A minibinder for the acidic loops of a cupredoxin-like domain

An aspartate, flanked by a glutamate and a serine, sits in a long acidic stretch of loop on our target, the EfeO-type cupredoxin-like domain-containing protein from a Chloroflexota bacterium. Against these loops lies a helical minibinder of 75 residues. Nothing here is measured experimentally; structures and binding effects alike are computational predictions.

Target sequence: MARRVLALIAIGGLLVSCTSSGPSAGPVSATVKEWQITLSSANLKAGSLTFNIKNDGDKEHEFVVRKTDKKADALPTNADGTVVEDSPELSEVGDPSEVAEIKSGSSDRSLTLTLQPGHYVIFCNLHVEDLVHYQKGMHIDFTVT

Starting binder sequence: QQQQIAELTEQIRLTFAQIMALAPGERRQQLEQEFQRLMREVRAAGGDVPALEKSIRKLKGLHRKVRRQQRQQQQ

Backbone model:
């Protein structure tokens, strides 16, 4: 009697593991800090999306968004190693598609875009004091479904 | 030396204007290599490279706006 009841309790544990996240409808928290960009979710739902951007780093950054089939670490680059932002391989996705002059310690910057399904990249395109932020790792991929 | 810095700074400005007028491609890439050469020369001459970089970032911001306006007018 008691051993058979304990076996039935074990079956209930299967229901706990099904809370996987689907695509996020936003808002998306974004952090820029030397030398990466992080997102609260990199799998987003198509439609109107707001990125809330904070800079936890010591340097100024940018938040440039493009639609592309290219991976964030393999974008076309200029002679100095910055991204060719107007490459036909990179589609602009808003007006504007970027936030510039994100000062160290800021937490009140945002970007709202209407995004179609596909692959996207975000990067910082600053070249300051011989540091090319994109080359240092200031980029991330995300997907919209 | 101050005259050399002023001449290099003007060449940098004109080269960047030529870059902004071109679509991505081999000609623009060659001008960007020339731009980087001029930046190295102004540094070697004792020019204020940080101030130049700041002004270039402002011009890049303006270029972003102009490109968006041109795309809207062509639709």
């Amino acid at each position: 009697m008691a051993r058979r009841v304990l076996a039935l309790i074990a079956i209930g544990g299967l229901l706990v593991s099904c809370t996987s996240s689907g695509p996020s409808a936003g808002p998306v928290s974004a952090t820029v800090k030397e030398w990466q960009i992080t997102l609260s979710s990199a799998n987003l739902k198509a439609g109107s999306l707001t990125f809330n951007i904070k800079n936890d780093g010591d340097k100024e950054h940018e938040f440039v968004v493009r639609k592309t089939d290219k991976k964030a670490d393999a974008l076309p680059t200029n002679a100095d190693g910055t991204v060719v932002e107007d490459s036909p391989e990179l589609s602009e996705v808003g007006d504007p598609s970027e936030v510039a002059e994100i000062k160290s310690g800021s937490s009140d910057r945002s970007l709202t875009l209407t995004l179609q399904p596909g692959h996207y990249v975000i990067f910082c395109n600053l070249h300051v004091e011989d540091l090319v932020h994109y080359q240092k790792g200031m980029h991330i991929d995300f997907t919209v479904t | 030396q101050q005259q050399q810095i002023a001449e290099l700074t003007e060449q940098i400005r004109l080269t960047f204007a030529q870059i902004m007028a071109l679509a991505p491609g081999e000609r623009r890439q060659q001008l960007e290599q020339e731009f980087q050469r001029l930046m190295r020369e102004v540094r070697a001459a004792g020019g204020d490279v940080p101030a130049l970089e700041k002004s270039i970032r402002k011009l890049k911001g303006l270029h972003r706006k102009v490109r968006r306006q041109q795309r809207q007018q062509q639709q």

That aspartate is the target's D86, and it forms salt bridges with the binder's R28 in helix 2 and R67 in helix 3. Further binder arginines meet other target carboxylates: R43 pairs with D130, R64 with E62 and E85, R68 with D95 and E98, and R71 with E92. Each trial makes replacements in the binder and compares the result with the incumbent, the best design so far.

Trial 1 makes Q33L and R68H. Binding-wise, the variant is predicted to be about unchanged. In helix 2, leucine rests against target A79, which glutamine only grazed. In helix 3, histidine gives up arginine's salt bridges to target D95 and E98, but hydrogen-bonds to E92 and E98 and stays against P96. Binder K60 also gains salt bridges to target E62 and E85. Gains may offset losses, and the starting design remains the incumbent.

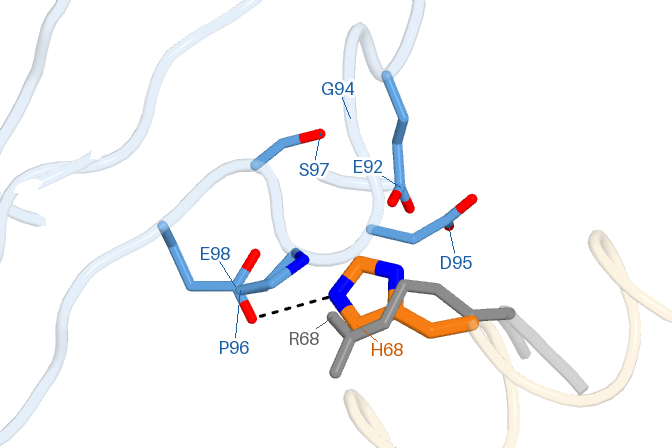
R68H beside target E92, D95, P96 and E98, with the old side chain gray, the new one orange and target residues blue. Dashes in these pictures mark polar contacts in a single prediction; the text goes by what most predictions agree on, which may be fewer bonds.

When trial 2 introduces P24Y and R67M, the modelled complex is far weaker. No reliable placement emerges for the binder. Its loop residue P24 had rested on target V84 and D86, while R67 had paired with D86 and E92. Methionine cannot form salt bridges, a plausible cause, though the replacements are not tested separately.

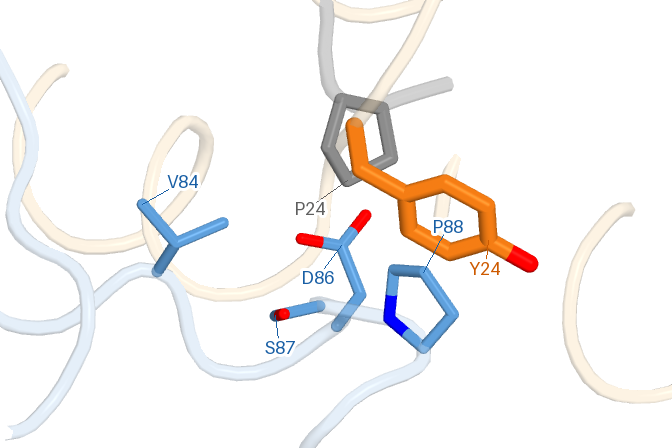
P24Y, laid onto the earlier design's pose, near target V84, D86, S87 and P88.

Trial 3 changes the binder by R28L and R43E. The predicted outcome is a large decline in binding, again with no dependable docking. Leucine removes the charge facing target D86, and glutamate reverses the charge facing target D130. Either could unsettle helix 2, whose two ends these arginines tether.

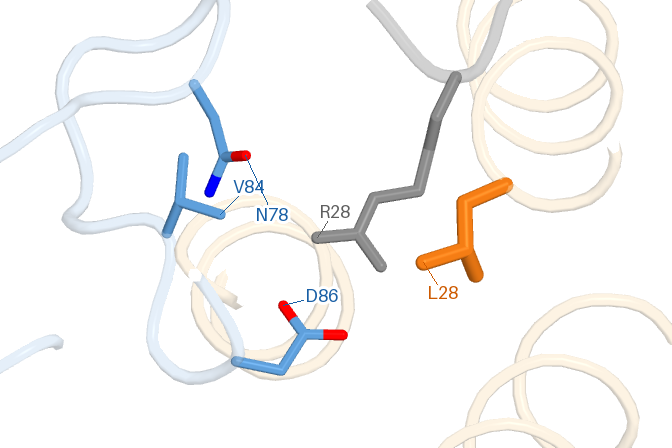
R28L, laid onto the earlier design's pose, near target N78, V84 and D86.

For the binder carrying P24T and Q36R, in trial 4, computed association is strongly disfavored relative to the incumbent. Threonine loses proline's hold on target V84 and D86. Arginine only brushes target D80, where glutamine had fitted closely, so a nearby opposite charge does not guarantee a salt bridge. Binder R28 and E53 also lose their bonds to the target, and binder E32 ends up near the like-charged target D80.

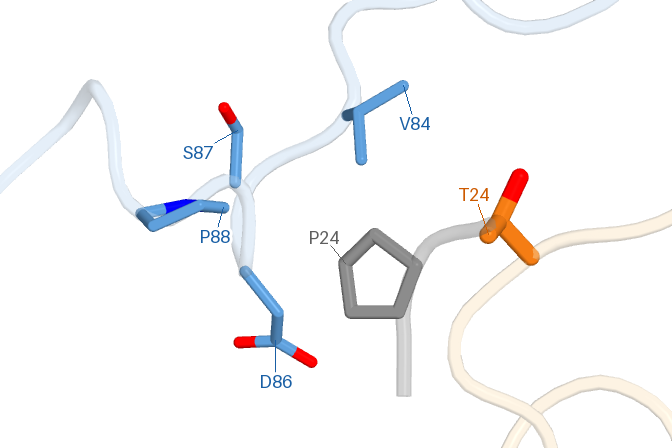
P24T with target V84, D86, S87 and P88.

Trial 5 brings P24R and Q33H, and predicted binding is severely impaired. The complex has no trustworthy geometry, so contacts cannot explain the result. One possibility is that flexible, charged arginine is a poor substitute for a ring against the nonpolar target V84.

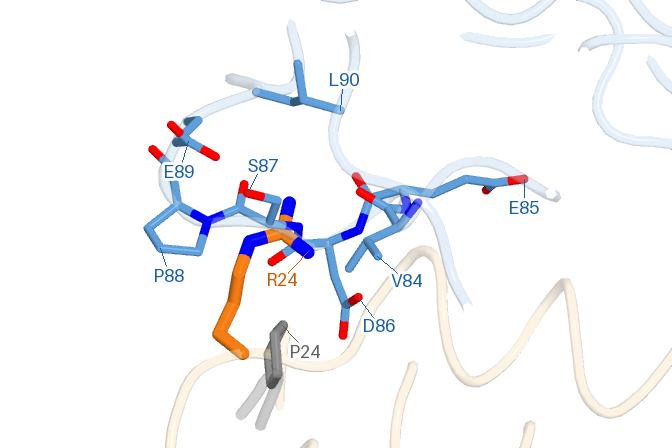
P24R, laid onto the earlier design's pose, near target V84, E85, D86, S87 and P88.

With E53H and R67G in trial 6, the complex is expected to be much weaker, and its arrangement is uncertain. E53, in helix 3, had hydrogen-bonded to the backbone of target E129. Glycine at 67 removes the side chain that paired with target D86 and E92, and also tends to destabilize helices. Suspicion falls on R67 again, without proof.

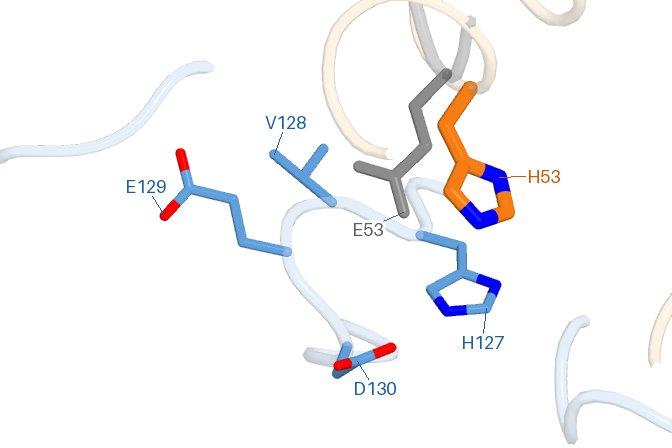
E53H, laid onto the earlier design's pose, near target H127, V128, E129 and D130.

In trial 7 the replacements are E53W and R71F, and the outcome is a steep decline in predicted binding. Tryptophan loses the hydrogen bond to target E129 and merely skims H127. Phenylalanine lies against target E92, but cannot balance its charge as arginine did. The rings seem to offer little in return for the polar bonds they remove.

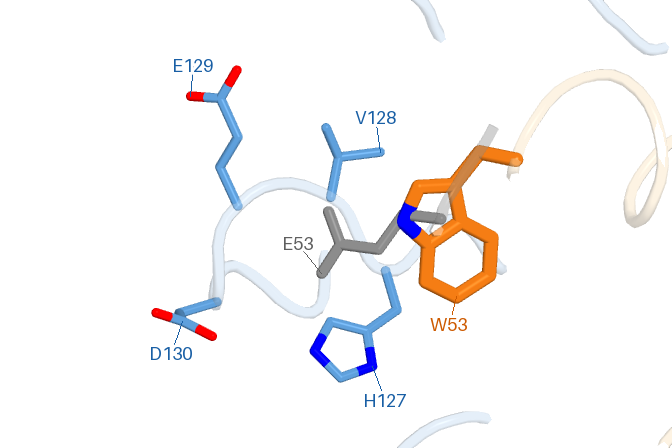
E53W with target H127, V128, E129 and D130.

For trial 8's binder, carrying E53L and R57N, modelled association is roughly on par with the incumbent. Leucine trades the bond to target E129 for contact with H127 and V128. One helical turn along, asparagine leaves target L126 and hydrogen-bonds to the backbone of H127, while binder R71 gains a salt bridge to target D95. The E129 bond thus appears dispensable when others compensate. The starting design is still the incumbent.

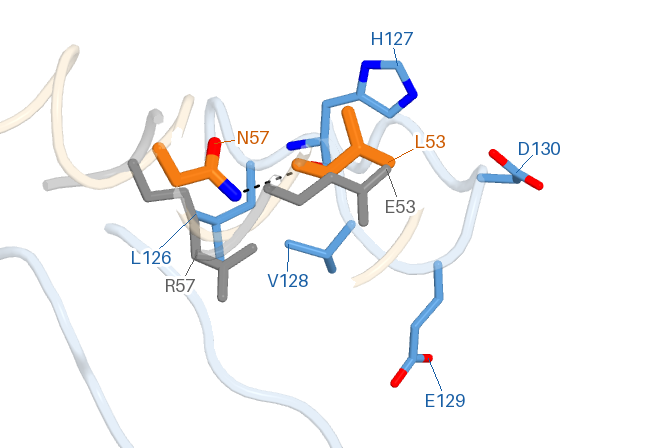
E53L and R57N with target L126, H127, V128 and E129.

Binding-wise, the R28M and R57M variant of trial 9 is predicted to be greatly impaired. M57 keeps arginine's contact with target L126, but M28 loses the salt bridge to target D86 and finds no lasting partner. New salt bridges from binder K60 and R68 do not rescue it. As in trial 3, losing R28 is a likely cause.

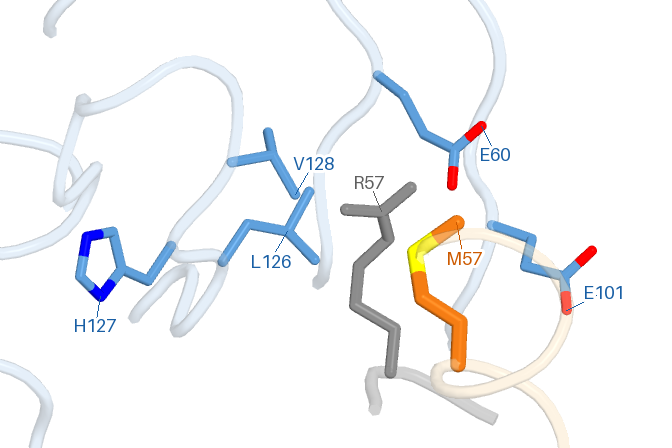
R57M with target L126, H127 and V128.

When Q36N and H63R are introduced in trial 10, the computed complex is tighter. The shorter asparagine lies against target A79 as well as D80. In helix 3, R63 only grazes target D86, as histidine did, but adds positive charge near acidic loops. Binder R71 gains a salt bridge to target D95, which binder R68 relinquishes, and a hydrogen bond to the backbone of target G94. Closer fit and better charge balance may both contribute. The two replacements are carried forward in a new incumbent.

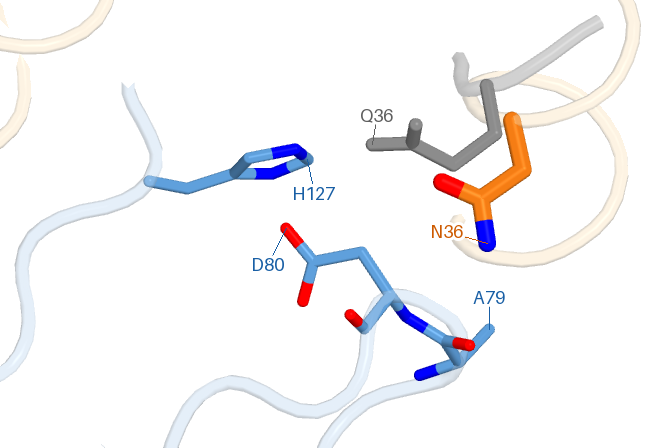
Q36N with target A79, D80 and H127.

Trial 11 changes this incumbent by R67Q and R68M. The expected outcome is a large decline in binding, and the binder no longer docks convincingly. R67 had been paired with target E92, and R68 with target E98. Both new side chains are neutral, so this part of helix 3 probably loses much of its electrostatic attraction.

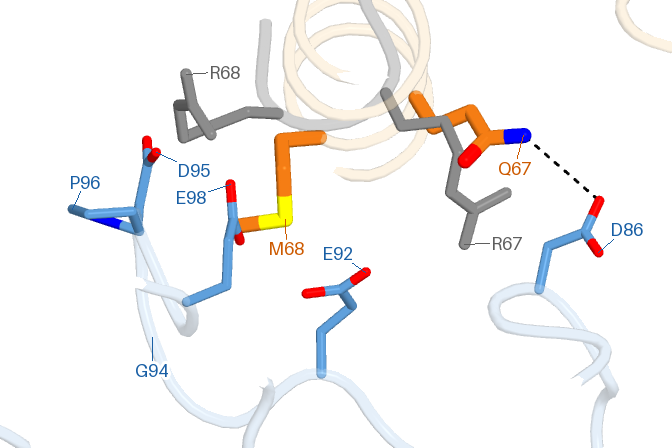
R68M and R67Q, laid onto the earlier design's pose, near target D86, E92, D95, P96 and E98.

For the binder carrying P24Y and Q33Y, in trial 12, predicted association is favored over the incumbent. Y24 keeps proline's contacts with target V84 and P88 and exchanges D86 for S87. Y33 settles against target A79, which glutamine scarcely reached, and binder Q29 gains a hydrogen bond to target N78. Broad rings plausibly suit these small nonpolar patches, though neither can take sole credit. Since P24Y is tolerated here, R67M looks the likelier culprit in trial 2. Both tyrosines join the incumbent.

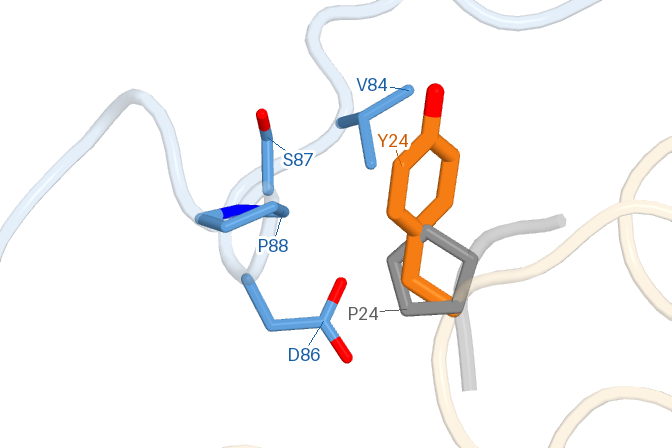
P24Y with target V84, D86, S87 and P88.

Trial 13 makes Y24P and E32M, and modelled binding is heavily impaired. Proline returns to target V84 and D86, giving up S87 and P88. In helix 2, methionine touches target N78 as glutamate did, yet binder Q29 loses its hydrogen bond to that residue and binder N36 loses contact with target A79. Proline served in earlier incumbents, so E32M may share the blame.

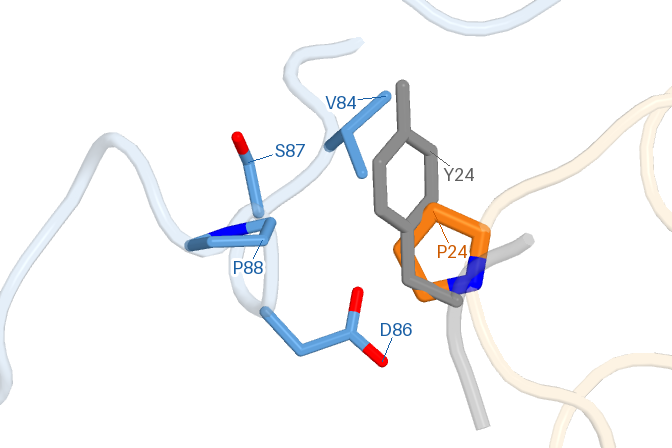
Y24P with target V84, D86, S87 and P88.

Once trial 14 introduces E32Y and R43K, the complex is predicted to be far weaker. Tyrosine still meets target N78, but the bond from binder Q29 again disappears. Lysine retains the salt bridge to target D130 without arginine's close packing, and binder N36 gains a hydrogen bond to the backbone of target A79. These modest changes do not fully explain so large a loss.

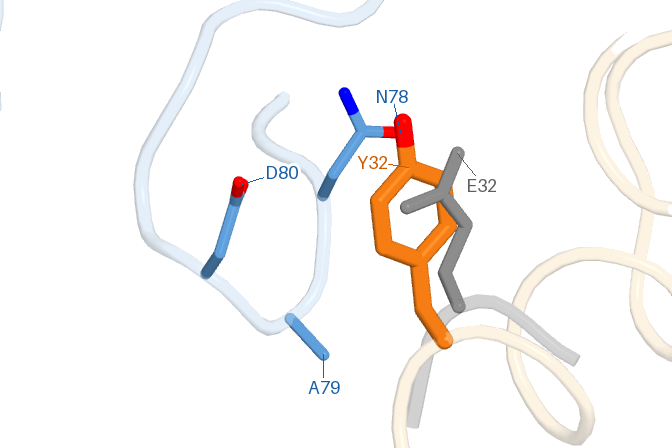
E32Y with target N78, A79 and D80.

The changes in trial 15 are E32R and R43F, and the computed outcome is a sharp decline in binding. No credible binding mode is found. Arginine reverses the charge beside target N78, while phenylalanine cannot pair with target D130. Extra positive charge at one position apparently does not make up for its removal at another.

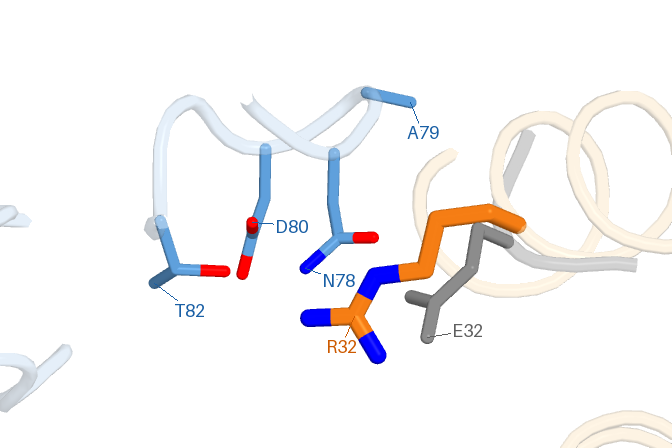
E32R, laid onto the earlier design's pose, near target N78, A79, D80 and T82.

With E53L and R71K, in trial 16, predicted association is strongly disfavored relative to the incumbent. Leucine lies against target H127 and V128 and forfeits the E129 bond, as in trial 8. Lysine keeps the salt bridge to target E92, but loses arginine's packing there and its hydrogen bond to the G94 backbone. Arginine's broad guanidinium group may therefore matter beyond its charge, although E53L now lacks its earlier companion, R57N.

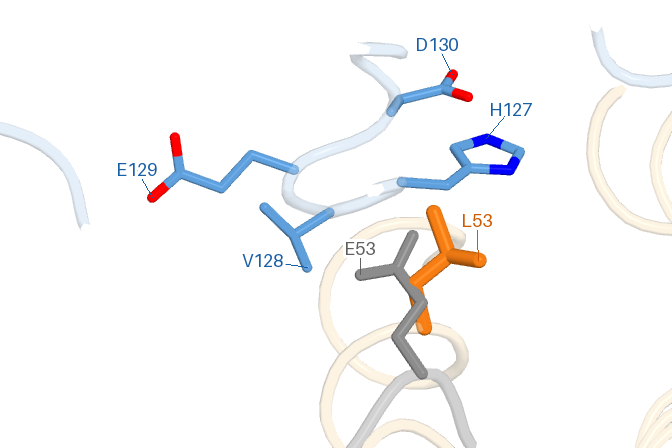
E53L with target H127, V128, E129 and D130.

Binding-wise, trial 17's Q29H and R68D variant is expected to be badly impaired, and its placement is unresolved. Q29 had hydrogen-bonded to target N78, and R68 had paired with target D95 and E98. Histidine at 68 was tolerated in trial 1, but aspartate would face those carboxylates with a like charge, making repulsion a reasonable inference.

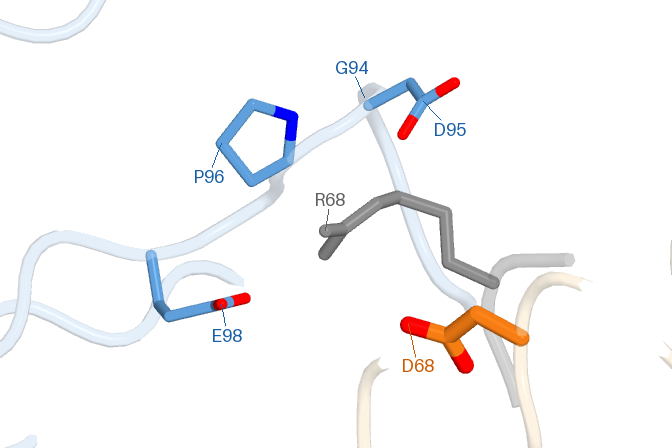
R68D, laid onto the earlier design's pose, near target G94, D95, P96 and E98.

The best design overall is the incumbent from trial 12, carrying P24Y, Q33Y, Q36N and H63R. It is predicted to bind far better than the start, with a confidently modelled interface in which binder R63 now joins R28 and R67 in forming salt bridges to target D86.

Final binder sequence: QQQQIAELTEQIRLTFAQIMALAYGERRQQLEYEFNRLMREVRAAGGDVPALEKSIRKLKGLRRKVRRQQRQQQQ

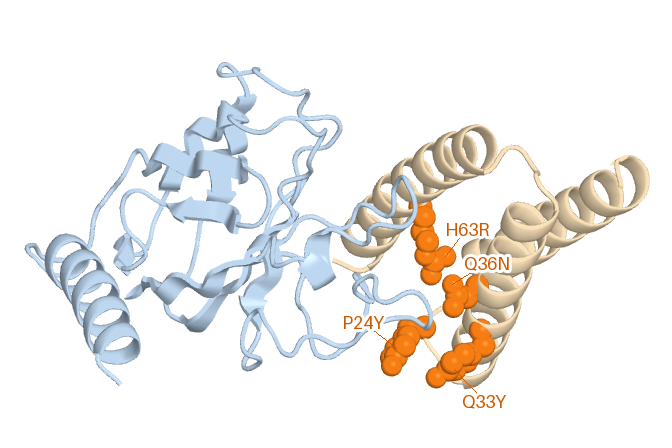
The final complex, with the target pale blue, the binder pale orange and side chains that differ from the start as orange spheres.

For this target, the predictions favor arginines placed to meet particular carboxylates: binder positions 28, 63 and 67 at D86, 43 at D130, 68 at D95 and E98, and 71 at E92. Binder R64 also bridges target E62 and E85, though no trial tests it. Around these they favor close-fitting neutral side chains: tyrosine at 24 against the target's V84 and P88, tyrosine at 33 and asparagine at 36 against its A79, and Q29 with E32 beside its N78. Binder positions 53 and 57 can accept other residues that keep contact with the target's L126 to E129 loop.

Because the replacements come in pairs, the cautions are inferences. The predictions disfavor removing the charge at 28 or 67, putting acids at 43 or 68, replacing E32, and assuming that lysine can stand in for arginine at 43 or 71.